The target is an HNH endonuclease signature motif containing protein from Clostridia, or possibly one domain of it.

Target sequence: MQVRSLPKVSSKRHRWTKDEEEYFKSIIEGRHYRDIAKLMINKFGYEFKPEQLRKKAYDLGIKTGLDGGFKKGHLKNSAEIGSESTNRDGYVIVKVAHPNIWEHKHRMIYEKANGKIPKGHYLLFADKNKLNVSLDNLILVSNRELLIMNQYNLIHDNKELTITGLNIAKLIIQISEVKRR

Starting minibinder sequence: MKKRTREELREAFEKAMEKFKGFKDPPVREKVDLFRESFDSLQRAGLDRESLELLIELVERFKEAVEEQ

In silico complex, binder last:
């Protein structure tokens, strides 16, 4: 492999197109380079070897993020404001400021409609689907309510059952306080 | 060994709630309304008999707590 030759260059050094770079950026997070290579050849017909992809990622300042799990560091830095992604824990996040300021989308939606989430309270996805950030799927629970819901298995894949579970947790707390005297 | 049917659970719930018919004390009535809302939600969802039975038990516990006052 030689570098000295210049313009009209040999087949050993592939010149990346803008489309190849944009696609590579869009698929790099959370994948091994061998899997990225499969996606790249499937999309563009050129066999990118894992070492070529690793070098390109380095040159672009981006990473797969697989060392220690799902990461989005350098991809986050290059993304436009308003871009959406999914973080390591499965939450939808939105870029709100440069260079790398992201917020959880479900929190943004809830707080826009209902005001600041109080201390000691959490948002629960009523259907257990972290991708479902609709307002009717977001319920506010206190720490004590959440403990009771977990203790009695009151959180379900069904939104109506989970909302009922929260009401049951509130009743358990209220009954406990009546008997406490 | 039969589990209670949905209609039997509804009847049990209505029977448990009977004591609170017409009760006007705001703190008690607020909880009675919550029980009713919860039961209606479970019926609309149609699936969790364990939650229905727990709700009925909580109504009975609440009756006991109110009577001890």
């Amino acid at each position: 492999m030689q570098v000295r030759s210049l313009p009209k260059v040999s087949s050993k050094r592939h010149r990346w197109t803008k489309d190849e770079e944009e696609y590579f950026k869009s698929i790099i997070e959370g994948r091994h380079y061998r899997d990225i290579a499969k996606l790249m050849i499937n999309k563009f017909g050129y066999e990118f070897k894992p070492e070529q992809l690793r070098k390109k990622a380095y040159d672009l300042g981006i990473k797969t993020g697989l060392d220690g799990g799902f990461k989005k560091g350098h991809l986050k830095n290059s993304a436009e404001i308003g871009s959406e992604s999914t973080n390591r824990d499965g939450y939808v996040i939105v870029k709100v400021a440069h260079p790398n300021i992201w917020e959880h989308k479900h929190r943004m939606i809830y707080e826009k409609a209902n005001g600041k989430i109080p201390k000691g309270h959490y948002l629960l996805f009523a259907d257990k689907n972290k991708l479902n950030v609709s307002l009717d799927n977001l319920i506010l629970v206190s720490n004590r309510e959440l403990l009771i819901m977990n203790q009695y298995n009151l959180i379900h894949d069904n939104k109506e059952l989970t909302i009922t579970g929260l009401n049951i947790a509130k009743l358990i707390i209220q009954i406990s306080e009546v008997k406490r005297r | 060994m039969k589990k209670r049917t949905r209609e039997e659970l509804r009847e049990a719930f209505e029977k448990a709630m009977e004591k609170f018919k017409g009760f006007k004390d705001p703190p008690v009535r607020e909880k009675v309304d919550l029980f009713r809302e919860s039961f209606d939600s479970l019926q609309r969802a149609g699936l969790d008999r364990e939650s229905l039975e727990l709700l009925i038990e909580l109504v009975e516990r609440f009756k006991e707590a109110v009577e001890e006052q």

All structures and binding effects here are predictions from computer-generated interfaces, not measurements.

The first trial takes the starting design as the template, the best design so far, and makes the substitution F35K, a predicted setback. In the binder's second helix, F35 packs against target L171, whereas the lysine variant cannot be placed with confidence. A charged side chain is probably a poor partner for that leucine.

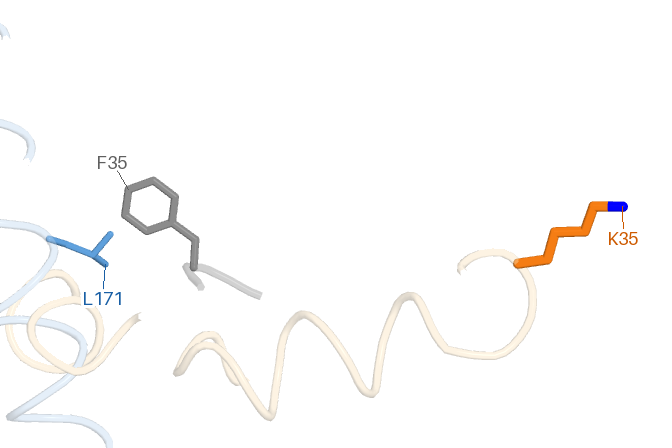
F35K near target L171, with the variant laid onto the template's pose, the old side chain gray, the new one orange and the target blue. Dashes in these pictures mark polar contacts in a single prediction; only those that persist from model to model count as bonds in the text.

Once E64R is in the sequence, predicted affinity is lower. Binder E64, in the third helix, only grazes target K179, and the variant has no reliable pose. Reversing the charge near a lysine may turn weak attraction into repulsion, though so faint a contact is thin evidence.

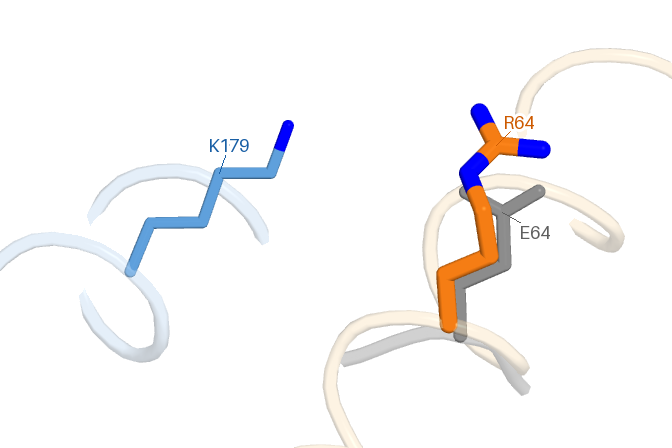
E64R beside target K179.

Owing to S51F, the modelled complex strengthens greatly. The serine in the third helix only brushes target L154, H156 and I168, while phenylalanine packs against L154, H156, L161 and T164. The ring appears to fill a largely nonpolar space between a target loop and helix. Binder S41 also gains hydrogen bonds to target T164 and to E160, including its backbone. This variant becomes the template.

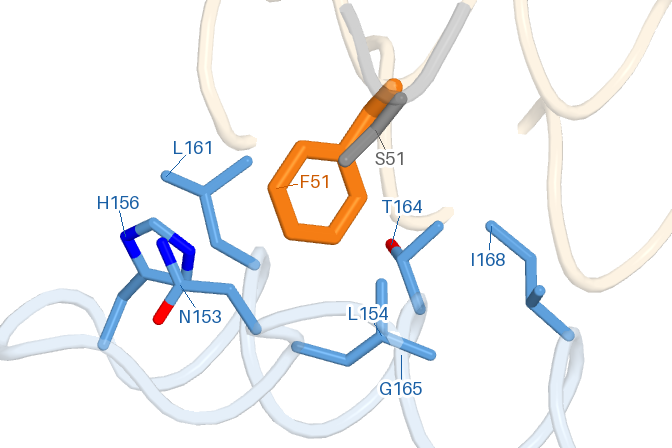
S51F among target N153, L154, H156, L161, T164, G165 and I168.

Following R61E, predicted binding is essentially unaltered. The arginine in the third helix makes marginal contact with target I175 and K179. Glutamate forms a salt bridge with K179, but binder A65 stops packing on that lysine, so the two effects may cancel. The template keeps R61.

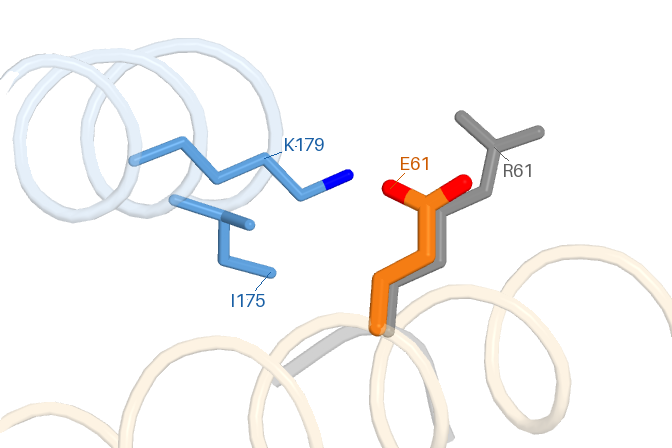
R61E with target I175 and K179.

The predicted verdict on K31I is an improvement. Lysine, in the second helix, packs on target Q174 and V178, and isoleucine on Q174 alone, so the local contacts do not explain the gain. Elsewhere, binder F35 reaches target I175, and binder F51 and L55 meet target I168, although S41 loses its hydrogen bonds to E160. The helices may settle into better hydrophobic packing. K31I joins the template.

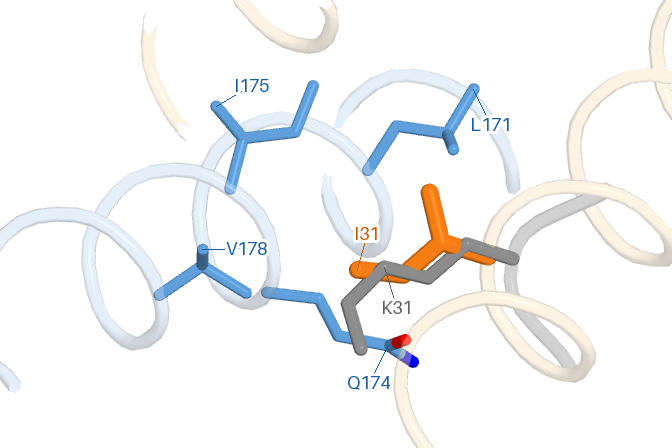
K31I with target L171, Q174, I175 and V178.

With F62H in the sequence, expected affinity is much lower. F62, in the third helix, rests on target I175, and no dependable pose emerges with histidine. The smaller, more polar ring presumably suits this hydrophobic surface poorly.

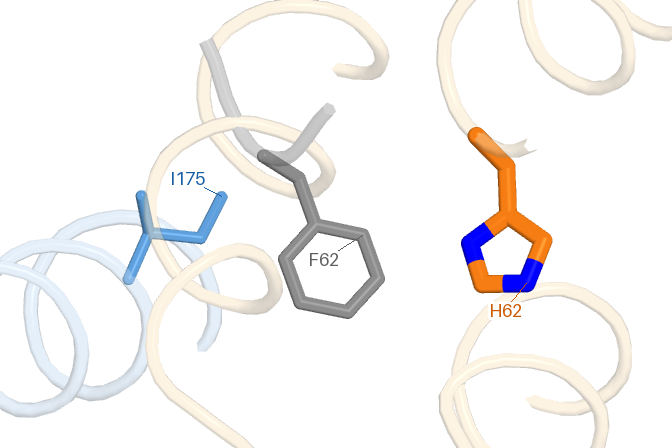
F62H near target I175, with the variant laid onto the template's pose.

Under A65I, the modelled complex stays about as stable as before. Alanine, late in the third helix, packs on target V178 and K179, while isoleucine retains only K179. The extra bulk finds no new partner, and the template is unchanged.

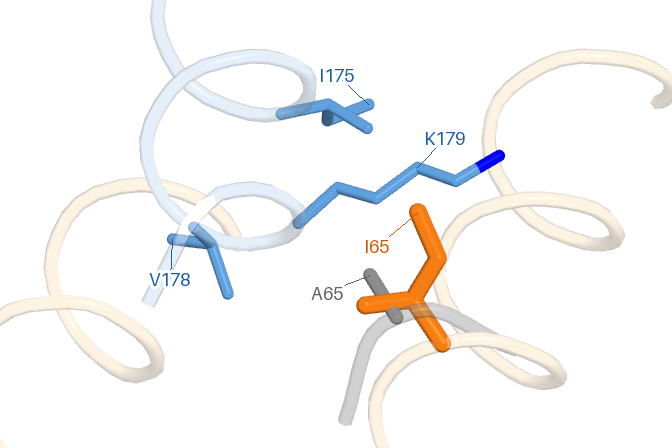
A65I with target I175, V178 and K179.

After R44K, computed binding is much the same. The arginine in the second helix both packs on target E160 and forms a salt bridge with it, whereas lysine keeps only the packing. Binder S41 trades its hydrogen bond to target T164 for a packing contact. The salt bridge thus seems dispensable, at least while a positive charge remains. The template retains arginine.

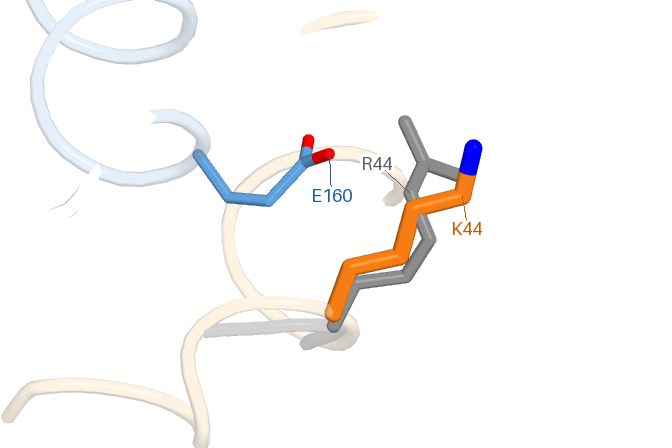
R44K beside target E160.

In summary, L42F is a large predicted setback. L42, in the second helix, packs on target T164 and hydrogen-bonds to it through the backbone. The phenylalanine variant yields no trustworthy pose. Both side chains are hydrophobic, so size or shape is the likely difficulty.

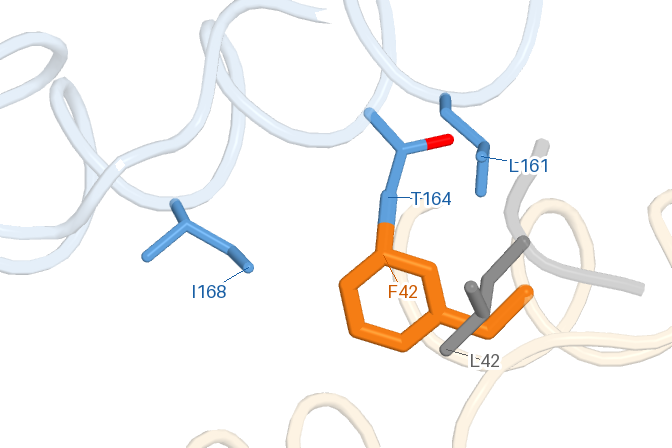
L42F with target L161, T164 and I168.

Once S38D is introduced, predicted affinity falls sharply. This serine in the second helix lightly touches target T164, N167, I168 and L171, and with aspartate the binder's placement becomes uncertain. Light contact need not mean spare room: a carboxylate here would probably be crowded and partly buried beside nonpolar side chains.

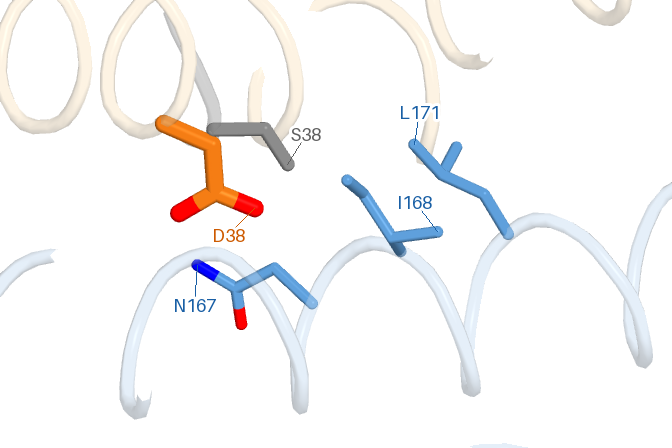
S38D near target N167, I168 and L171, with the variant laid onto the template's pose.

Owing to D48M, the modelled complex weakens greatly. D48, in the loop between the second and third helices, packs on target L161, and the methionine variant has no convincing pose. That contact does not explain the loss, since methionine should suit a leucine. Aspartate may instead help shape the loop, as it often does near helix ends.

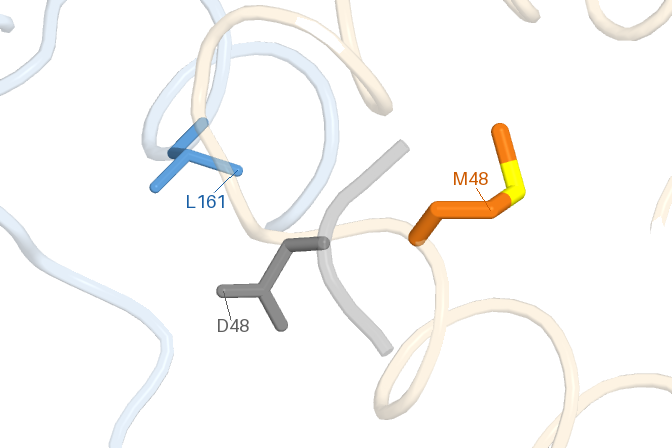
D48M near target L161, with the variant laid onto the template's pose.

Following L34K, predicted binding is greatly reduced. Leucine, in the second helix, packs on target N167, K170 and L171. Lysine keeps only L171 and adds a hydrogen bond to target Q174. Further along, binder L42 loses its backbone hydrogen bond to target T164, and binder R44 loses both packing and salt bridge with E160. The new polar contact apparently cannot replace leucine's broader fit.

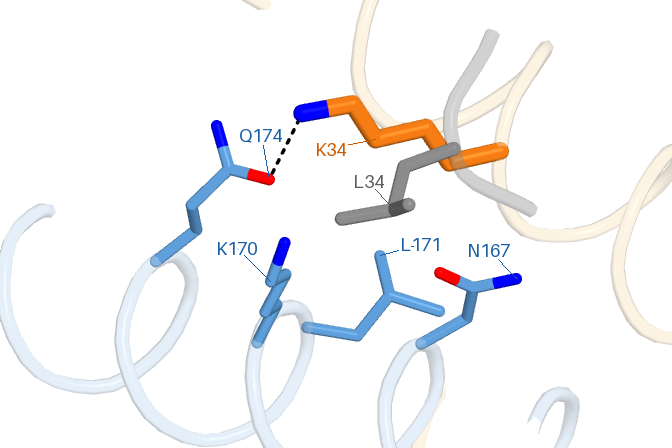
L34K with target N167, K170, L171 and Q174.

The computed outcome for L34N is a setback. Asparagine likewise keeps target L171 and hydrogen-bonds to Q174 while giving up N167 and K170. Binder S41 gains packing on target T164, but R44 no longer packs on E160, nor L55 on I168. Since a neutral residue also loses ground, lost nonpolar packing is the likely shared cause, with lysine's charge near K170 perhaps explaining its larger penalty.

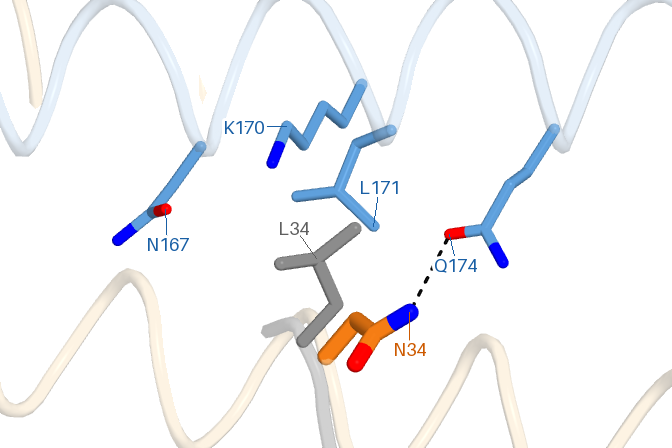
L34N with target N167, K170, L171 and Q174.

With P27E in place, expected affinity is about unchanged. The proline, early in the second helix, has no lasting contact with the target. Glutamate packs on target V178 and forms a salt bridge with R181, but a pairing at the edge of the site may gain little over interactions with water. The template keeps proline.

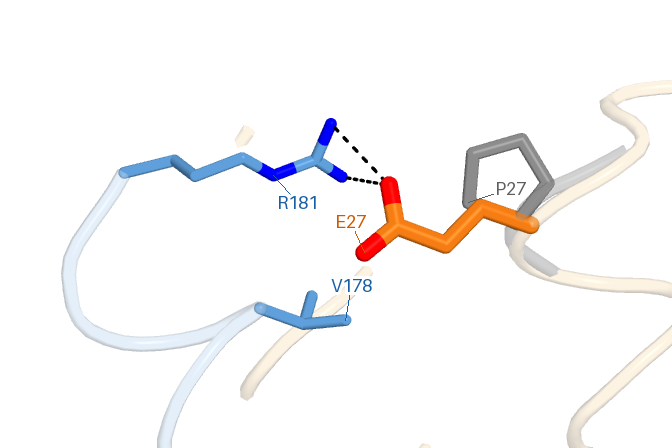
P27E with target V178 and R181.

As a result of F51M, the modelled complex weakens. Methionine preserves the packing on target L154, L161, T164 and I168 but loses H156, and the return of binder S41's hydrogen bonds to target E160 does not compensate. Together with the earlier serine, this suggests that a broad ring fills the space better than a small or flexible side chain.

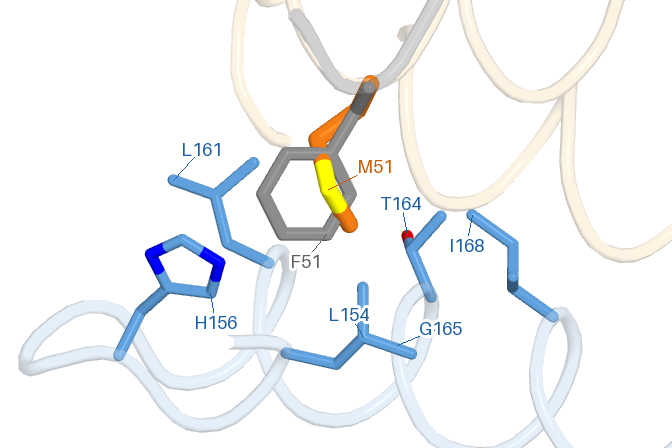
F51M among target L154, H156, L161, T164, G165 and I168.

The best design overall is K31I/S51F, which has a confidently modelled interface and is predicted to bind far better than the start.

Final sequence: MKKRTREELREAFEKAMEKFKGFKDPPVREIVDLFRESFDSLQRAGLDREFLELLIELVERFKEAVEEQ

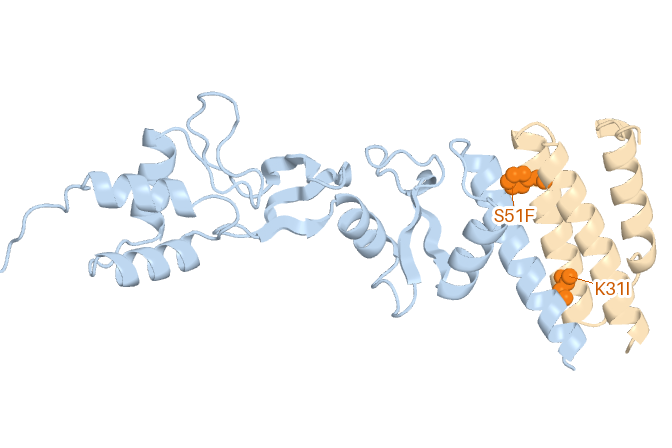
The final complex, with the target pale blue, the binder pale orange and the side chains of K31I/S51F as orange spheres.

The predictions favor a binder that covers the target's helical surface from L161 to V178 with well-fitted nonpolar side chains. Binder position 51 does best with an aromatic ring that also reaches target L154 and H156. Phenylalanines at binder positions 35 and 62 and leucine at 34 cover target L171 and I175, while binder L54, L55 and L58, left untested, pack along I168, I172 and I175. Isoleucine is preferred to lysine at binder position 31, leucine to the bulkier phenylalanine at 42, serine to aspartate at 38, and aspartate to methionine at 48.

The models argue against polar or charged replacements at binder positions 34, 35 and 62, and against arginine at 64. Positions 27, 44, 61 and 65 tolerate the substitutions tried, but new salt bridges to target K179 or R181 bring no clear predicted gain, leaving hydrophobic fit as the more promising priority.